Interviewer: The target is the ribonuclease P protein component from Candidatus Moranbacteria, possibly one domain of it: MLTARFRLKNKKNFSKAFRQGKTVSNEALIMKYDEAGAGELKIGFSVGLKYSKKSSERNRVKRWMREAVRPLLGKIKRGYQIIFLVNSKFPYKQMSYSLIKEKLEDLLTRAKLLK
The starting binder is an antibody Fv, with a heavy chain (HC) and a light chain (LC): VH: DVQLQESGPSLVKPSQTLSLTCSVTGDSISNDLWSWIRKFPGNRLEYMGYVGEFGYNYYNPSLKSRISITRDTSKNQYYLDLNSVTTEDTATYYCANSKGLYWGQGTLVTVSA VL: DIVLTQSPATLSVTPGNSVSLSCRASQSVENSLHWYQQKSHESPRLLIKYVDILESGIPSRFSGSGSGTDFTLSINSVETEDFGMYFCQQRLGFPYTFGGGTKLEIK

Modelled complex:
């Protein structure tokens, strides 16, 4: 669980909130990000019904993403708001914590968001 | 330091199963994704696949029905099984983590009658 | 599968000169393009990740550039320990694929 200071608090329609932001993706995950107030870092996670109709699966993937980000929080550049989404074409049965960790680091590295 | 070492036979007959072991020291195999890569005569490299925790595997479609990559966290080892080999499977086989940072020394496996 | 085509297949160079090695992808791999060196009787060694990020311990005479489908590995002032094979790899789409390699040899 991320501490309250890093949570993206406005939960409605995350993708609309980043209209001027940038997007990077890989086969498993999509990251959208945009500038935020100086010194801020806000991170959100979204797993939609199009990916899985089972709430247990959606919550498990969300939990894996949160746990993968937690050790990286000190390394992520400040001044951004970030949302991680799943790529809907990637099958749930192939998701795992180690995969999500690697694919999150891939996105952060490619977007040049690591210090 | 993370170190990887391949072990297994250097000669396998056609139609048999090629079985290799990768022993990992210096880190737990639970902390990464672990892969097999092979280099054919003529210097062509092929990414065979990888395994993560929970046993889910990603195999190159060219190998799909013949390959199995498994792991044993208690021994800190992971394995390659390649069924129904032919002389075209003659290659140097490497274990590596999925990001390609750590590699074993490689082991030449010849498939010959 | 994403095909990576490396050129030239062989590059002969006198130590001290600079060289560039090319890798072209059959479709965009964005910046998920990595470079390996493999010397005779050794395992591949990661040189550069994500086009232009030098792996720890790699000499600064190595550099990378490019994006999308066209990528270049540059070696400024080649040293004798640099001779061997060079491979590009994409990790944007599975299966991950390697280029056919460029052999860097002494002239």
């Amino acid at each position: 669980m991320l501490t309250a200071r890093f949570r993206l608090k406005n939960k409605k329609n995350f993708s609309k909130a980043f209209r001027q932001g940038k997007t990077v993706s890989n086969e498993a995950l999509i990251m959208k990000y945009d500038e935020a107030g100086a010194g801020e870092l806000k991170i959100g996670f979204s797993v939609g019904l199009k990916y899985s109709k089972k709430s247990s699966e959606r919550n498990r993937v969300k939990r894996w993403m949160r746990e993968a980000v937690r050790p990286l929080l000190g390394k992520i550049k400040r001044g951004y708001q970030i949302i991680f989404l799943v790529n809907s074409k990637f099958p749930y049965k192939q998701m795992s914590y180690s995969l999500i960790k690697e694919k999150l680091e891939d996105l952060l590295t490619r977007a040049k968001l690591l210090k | 330091d993370v170190q990887l070492q391949e072990s297994g036979p250097s000669l396998v007959k056609p139609s048999q199963t090629l079985s290799l072991t990768c022993s990992v020291t210096g880190d737990s195999i639970s902390n990464d994704l672990w892969s097999w890569i092979r280099k054919f005569p003529g210097n062509r490299l092929e990414y065979m696949g990888y395994v993560g925790e929970f046993g889910y595997n990603y195999y190159n479609p060219s190998l799909k029905s013949r390959i199995s990559i498994t792991r044993d966290t208690s021994k800190n080892q992971y394995y390659l099984d390649l069924n129904s080999v032919t002389t075209e499977d003659t290659a140097t086989y490497y274990c590596a983590n999925s990001k390609g940072l750590y590699w074993g020394q490689g082991t030449l496996v010849t498939v010959s009658a | 599968d994403i095909v990576l085509t490396q050129s030239p297949a062989t590059l002969s160079v006198t130590p001290g000169n600079s060289v560039s090695l090319s890798c072209r992808a059959s479709q965009s791999v964005e910046n998920s393009l990595h470079w390996y060196q493999q010397k005779s009787h050794e395992s591949p060694r990661l040189l550069i990740k994500y086009v232009d990020i030098l792996e720890s311990g790699i000499p600064s005479r190595f550099s990378g550039s490019g994006s999308g489908t066209d990528f270049t590995l540059s070696i400024n002032s080649v040293e004798t320990e640099d001779f061997g094979m060079y491979f590009c790899q994409q990790r944007l789409g599975f299966p991950y694929t390697f280029g056919g390699g460029t052999k860097l040899e002494i002239k």
Every structure and every change in binding discussed here is computed; none has been measured. Would you expect HC Glu53Pro to help this binder engage the target?

Designer: No, it should hinder engagement, and the predicted loss is large. Counting sequentially along each chain, HC Glu53 sits in CDR-H2. Its side chain hydrogen-bonds to the backbone of target Tyr97 and Ser98 and to the side chain of Ser98, and it also rests against both residues. With Pro53 the model finds no dependable placement, so there are no new contacts to read. A likely reason is that proline's side chain cannot hydrogen-bond. The starting design remains the running best.

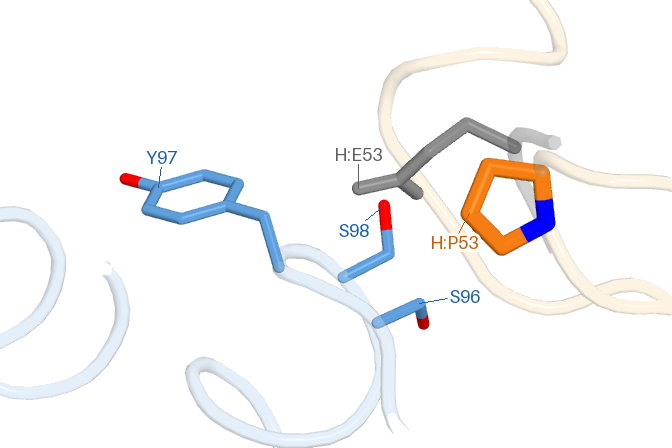
HC Glu53Pro beside target Ser96, Tyr97 and Ser98, with the old side chain in gray, the new one in orange and the target in blue. Dashes in these pictures mark polar contacts in a single prediction; the discussion ignores those that don't recur across predictions.

Interviewer: Weaker or stronger: the binder with LC Tyr50Gln?

Designer: Weaker, by a large predicted margin. LC Tyr50, in CDR-L2, hydrogen-bonds to target Asp106 and lies against Asp106, Thr109 and Arg110. The glutamine version has no trustworthy modelled pose. Glutamine is polar and can still hydrogen-bond, so the missing aromatic ring is the probable problem. Tyr50 stays in the running best.

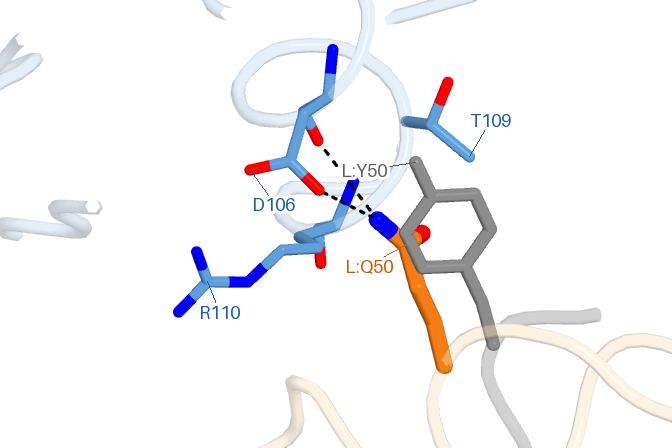
LC Tyr50Gln with target Asp106, Thr109 and Arg110.

Interviewer: Does LC Tyr50Phe confer improved recognition of the target?

Designer: No, recognition worsens, again with a large predicted drop. This substitution keeps the ring and removes only the hydroxyl, which suggests that the hydrogen bond to target Asp106 matters too. Here as well, the model gives no reliable position for the new residue. The running best is unchanged.

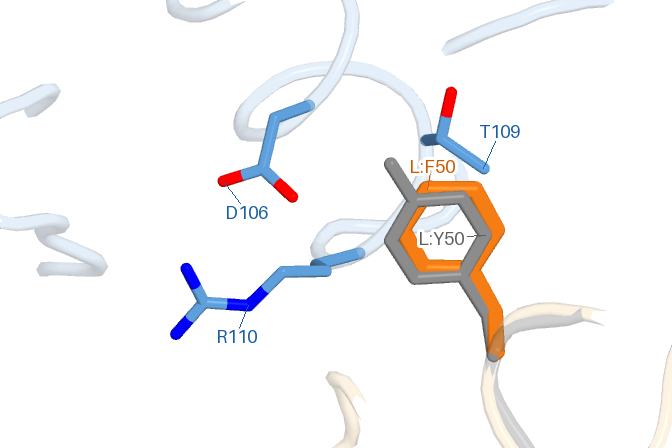
LC Tyr50Phe, laid onto the earlier design's pose, with target Asp106, Thr109 and Arg110.

Interviewer: What's the likely effect of LC Tyr50Leu?

Designer: Likely a loss in binding, and a large one by prediction. Leucine offers neither the ring nor the hydroxyl, and its placement is uncertain in the model. Taken with glutamine and phenylalanine, it points to a site that needs both features of tyrosine at once. Tyr50 is kept.

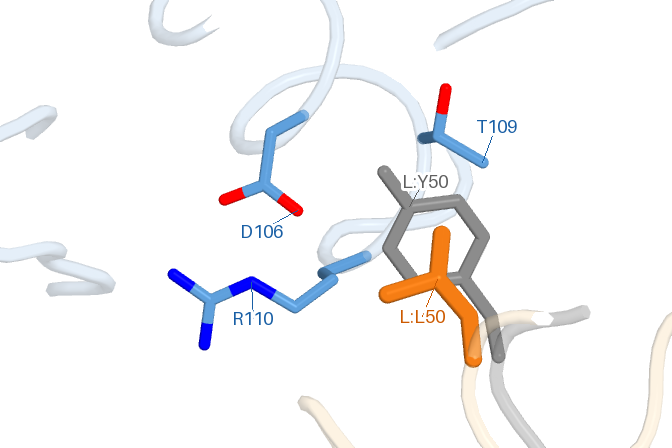
LC Tyr50Leu with target Asp106, Thr109 and Arg110.

Interviewer: The next step makes two substitutions together. Would you expect HC Tyr56Lys with LC Leu92Gln to help this binder engage the target?

Designer: Yes, it should help: the pair is predicted to bind better, and both substitutions carry forward into a new running best. HC Tyr56, in CDR-H2, only leaned on target Lys93. Lys56 hydrogen-bonds to the backbone of target Lys93 and Met95 and lies along Lys93 and Gln94. LC Leu92, in CDR-L3, had only loose contact with Ser25, Glu27 and Arg110; Gln92 hydrogen-bonds to the backbone of Ser25 and to Arg110. Polar side chains probably suit these polar surroundings better, but this step cannot divide the credit between the two.

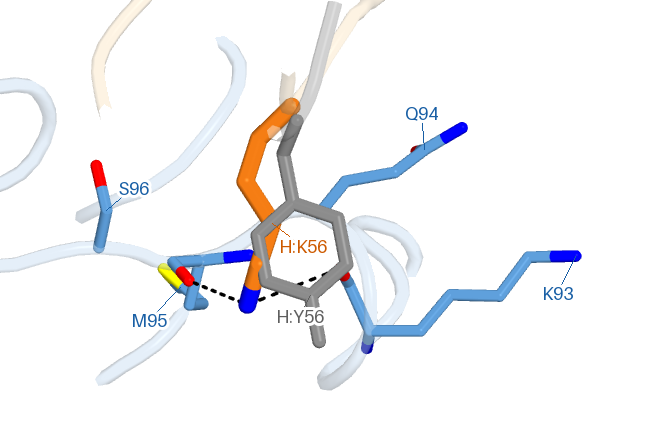
HC Tyr56Lys with target Lys93, Gln94, Met95 and Ser96.

Interviewer: Weaker or stronger: the binder with HC Gly52His?

Designer: Stronger, by a large predicted margin, so His52 joins the running best. Gly52, in CDR-H2, has no steady contact with the target. Histidine hydrogen-bonds to the backbone of target Gln94 and to Ser96, and packs against Leu99. The gain plausibly comes from putting a polar, aromatic side chain where there was none. It comes even though LC Gln92 loses its hydrogen bond to Arg110 in this model.

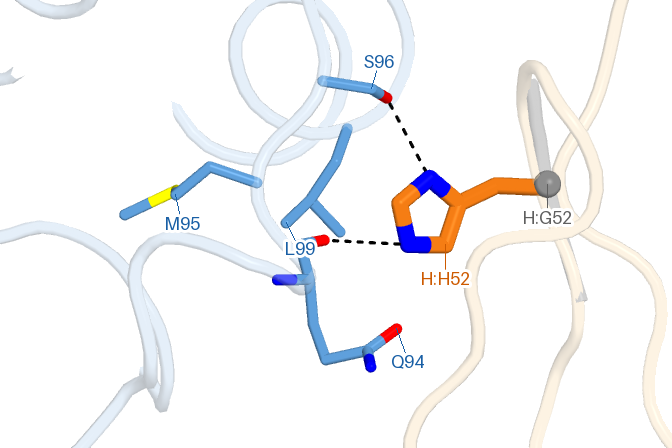
HC Gly52His with target Gln94, Met95, Ser96 and Leu99.

Interviewer: Does HC Lys99Arg confer improved recognition of the target?

Designer: No, recognition worsens, and the predicted loss is large. That is hard to account for. HC Lys99, in CDR-H3, lies against target Glu102, and Arg99 does the same with the same positive charge. Elsewhere, LC Glu30 loses a hydrogen bond to the backbone of Ser25, while LC Gln92 regains one to Arg110. These contacts don't explain so large a drop. Lys99 stays.

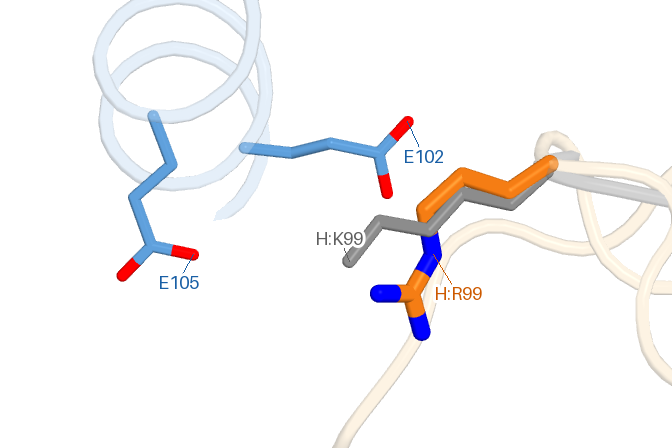
HC Lys99Arg with target Glu102 and Glu105.

Interviewer: What's the likely effect of LC Phe94Leu?

Designer: Likely no real change in predicted binding, so the running best keeps Phe94. This CDR-L3 residue packs on target Glu27, and leucine does too. Both are hydrophobic, which may be all the site asks for. Some contacts of HC Lys56 and HC Tyr58 disappear and LC Gln92 regains Arg110, with no clear net effect.

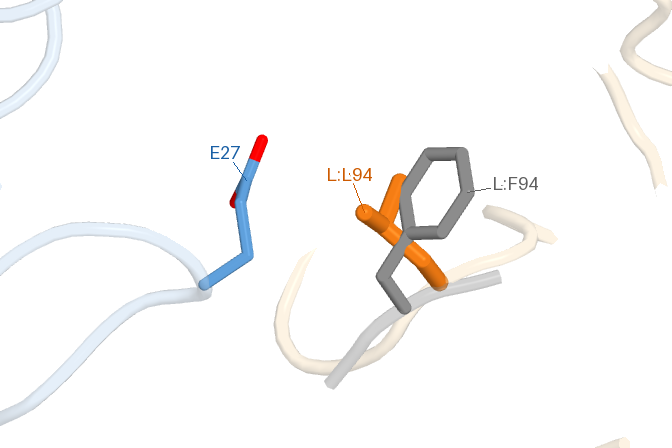
LC Phe94Leu with target Glu27.

Interviewer: Would you expect HC Glu53Asn to help this binder engage the target?

Designer: No, it should hinder engagement, with a large predicted loss. In the running best, HC Glu53 still hydrogen-bonds to the backbone of target Tyr97 and Ser98 and to Ser98's side chain, and it touches Ser96 and Ser98. Asn53 has no confidently modelled position. Asparagine can hydrogen-bond, but it is shorter and uncharged, so length, charge or both probably matter here. Glu53 is retained.

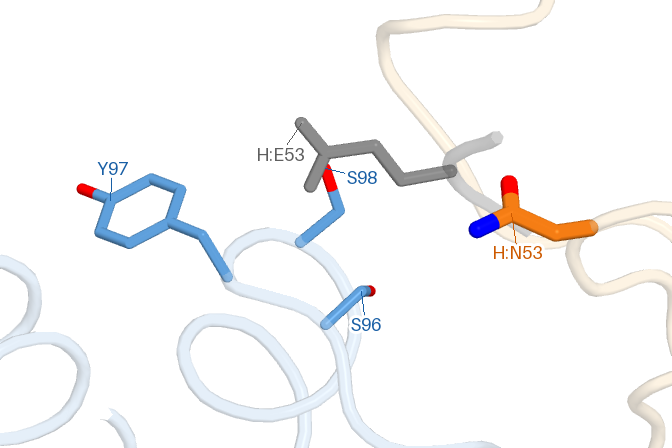
HC Glu53Asn, laid onto the earlier design's pose, with target Ser96, Tyr97 and Ser98.

Interviewer: Weaker or stronger: the binder with LC Ser32Asp?

Designer: Weaker, and much so by prediction. LC Ser32, in CDR-L1, rests against target Arg110. Asp32 keeps that contact and adds a salt bridge to Arg110, yet it also brings a negative charge close to target Asp106. Repulsion there may outweigh the attraction. HC Lys99 even gains a salt bridge to Glu105 in this model, a reminder that extra contacts don't guarantee a better prediction. Ser32 remains.

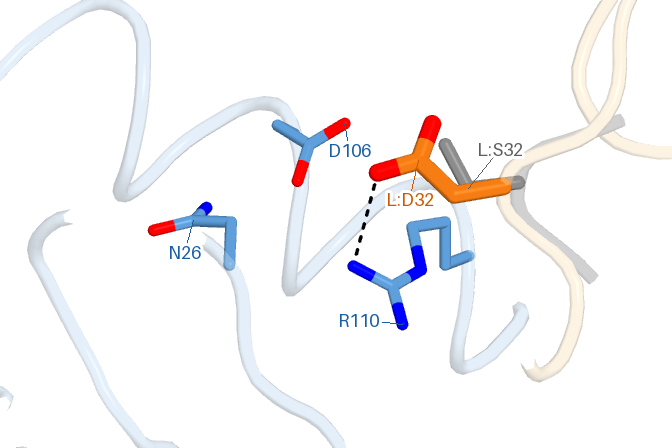
LC Ser32Asp with target Asn26, Asp106 and Arg110.

Interviewer: Does LC Gln92Leu confer improved recognition of the target?

Designer: No, recognition worsens in the prediction, clearly but not drastically. This restores the starting residue at one of the two positions changed together earlier. Gln92 hydrogen-bonds to target Ser25, through both its backbone and its side chain. Leu92 can't do that, and makes only slight contact with Ser25 and its neighbors. So glutamine appears to earn its place in this later background, though that doesn't measure its share of the earlier gain. Gln92 stays in the running best.

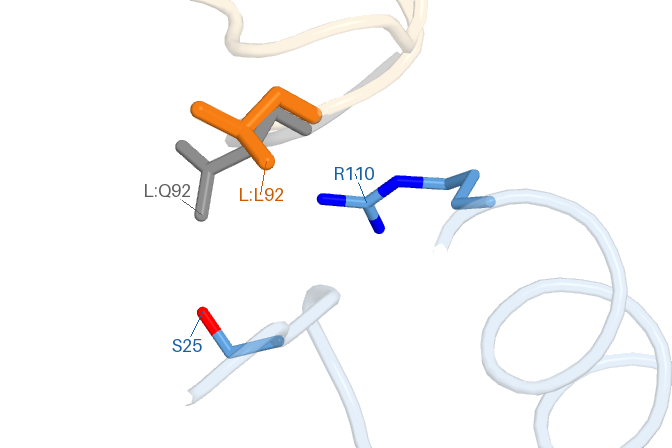
LC Gln92Leu with target Ser25 and Arg110.

Interviewer: What's the likely effect of LC Glu30Gln?

Designer: Likely a gain in binding, a plain one by prediction, and Gln30 enters the running best. LC Glu30, in CDR-L1, hydrogen-bonds to the backbone of target Ser25 and forms a salt bridge with Arg110. Gln30 gives up the salt bridge, but hydrogen-bonds to the backbone of both Thr23 and Ser25 and packs on Val24. LC Gln92 also regains its hydrogen bond to Arg110. An uncharged polar side chain seems to suit this strand of the target, and its new contacts may more than repay the lost charge pairing.

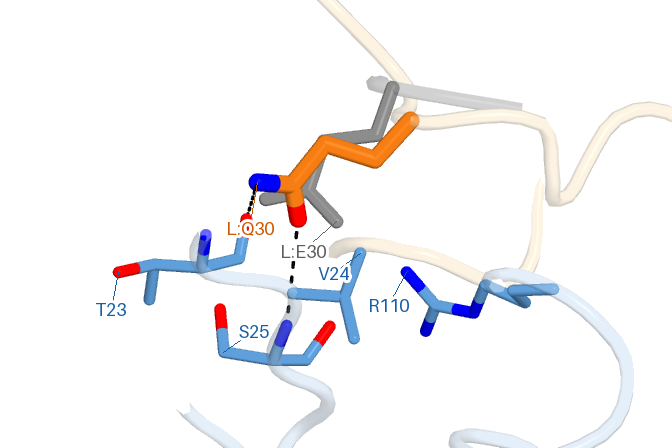
LC Glu30Gln with target Thr23, Val24, Ser25 and Arg110.

Interviewer: HC Lys99Arg comes up again, now on the new running best. Would you expect it to help this binder engage the target?

Designer: No, engagement seems unaffected in this prediction, and Lys99 is kept. Arg99 still lies against target Glu102 and now forms a salt bridge with it. Nearby, LC Gln30 gains a hydrogen bond to Arg110 while LC Gln92 loses one. The same substitution was predicted to be far worse before LC Gln30 was present. The contacts don't show why the background matters so much, so any verdict on arginine here should be held loosely.

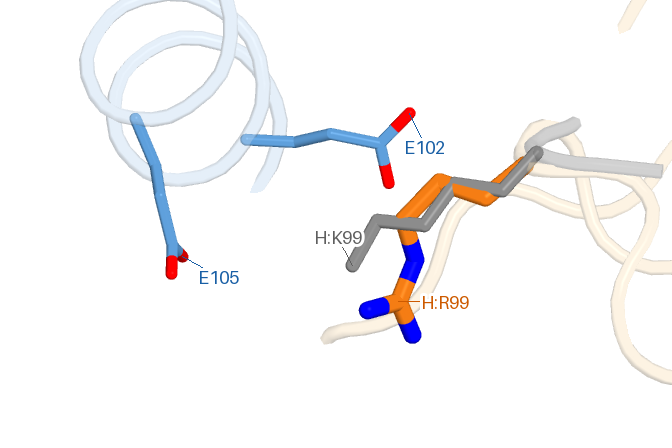
HC Lys99Arg, on the design carrying LC Gln30, with target Glu102 and Glu105.

Interviewer: Weaker or stronger: the binder with HC Asn57Thr?

Designer: Neither, by prediction. HC Asn57, in CDR-H2, reaches target Gln94 through its own backbone, and Thr57 keeps that hydrogen bond. Since the side chain isn't making the contact, swapping one small polar residue for another plausibly costs little. LC Gln92 loses its bond to Arg110, without a visible penalty. The running best keeps Asn57.

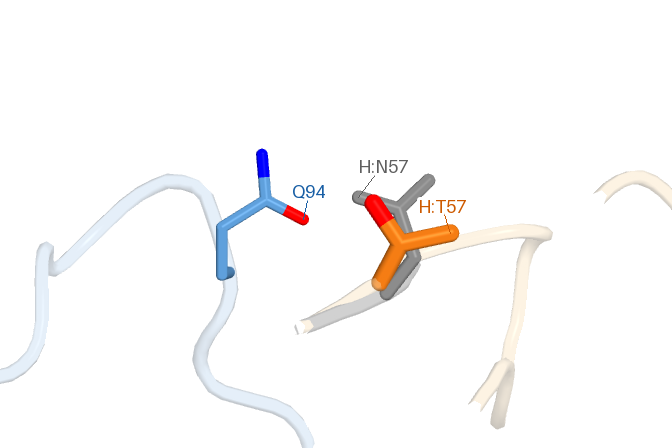
HC Asn57Thr with target Gln94.

Interviewer: Does HC Lys99Arg combined with LC Tyr96Lys confer improved recognition of the target?

Designer: No, recognition worsens, with a large predicted loss. Arg99 lies on target Glu102 and forms a salt bridge with Glu105. LC Tyr96, in CDR-L3, had hydrogen-bonded to Glu27 and Lys103 and packed on Glu27; Lys96 keeps only a faint contact with Glu102. Arg99 alone made little difference in this same background, so suspicion falls on Lys96, or on the combination. A positive charge is probably a poor replacement beside target Lys103. Neither substitution is kept.

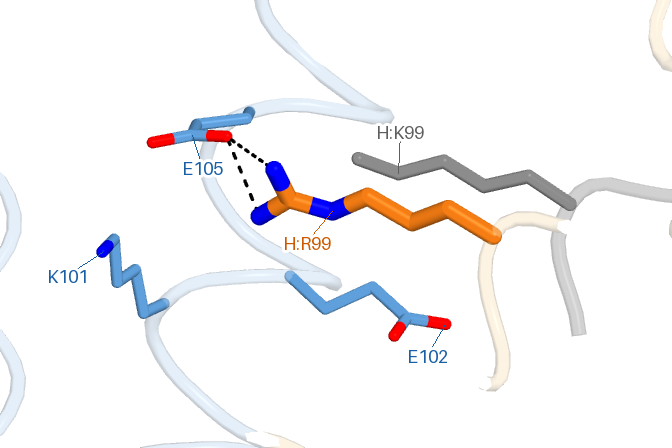
HC Lys99Arg, from the step that also carries LC Tyr96Lys, with target Lys101, Glu102 and Glu105.

Interviewer: Where does that leave the overall best?

Designer: It is the design reached with LC Glu30Gln. It carries four substitutions, HC Gly52His, HC Tyr56Lys, LC Glu30Gln and LC Leu92Gln, and is predicted to bind far better than the start: VH: DVQLQESGPSLVKPSQTLSLTCSVTGDSISNDLWSWIRKFPGNRLEYMGYVHEFGKNYYNPSLKSRISITRDTSKNQYYLDLNSVTTEDTATYYCANSKGLYWGQGTLVTVSA VL: DIVLTQSPATLSVTPGNSVSLSCRASQSVQNSLHWYQQKSHESPRLLIKYVDILESGIPSRFSGSGSGTDFTLSINSVETEDFGMYFCQQRQGFPYTFGGGTKLEIK

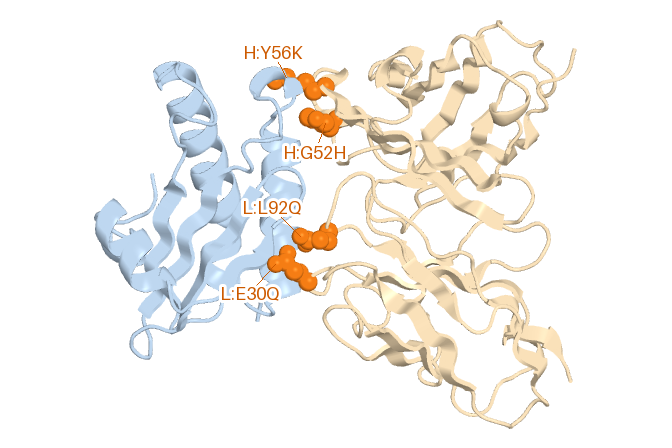
The whole final complex, with the target in pale blue, the binder in pale orange and the side chains that differ from the start as orange spheres.

Interviewer: So what does this target want from a binder?

Designer: The predictions favor two anchors above all. HC 53 wants glutamate, to hydrogen-bond around target Tyr97 and Ser98; proline and asparagine both fail there. LC 50 wants tyrosine, ring and hydroxyl together, against Asp106, Thr109 and Arg110.

Around them, polar side chains that reach the target's backbone do well. Histidine at HC 52 is the clearest single gain. Glutamine is favored at LC 30 and LC 92, facing the strand around Ser25. Lysine at HC 56 looks useful, but it was only tried alongside another substitution.

Avoid an acid at LC 32, near target Asp106, and be wary of replacing the tyrosine at LC 96 with lysine. LC 94 seems to accept either phenylalanine or leucine, and HC 57 either asparagine or threonine. At HC 99 lysine is the safer choice, since arginine's predicted effect depends on the rest of the design.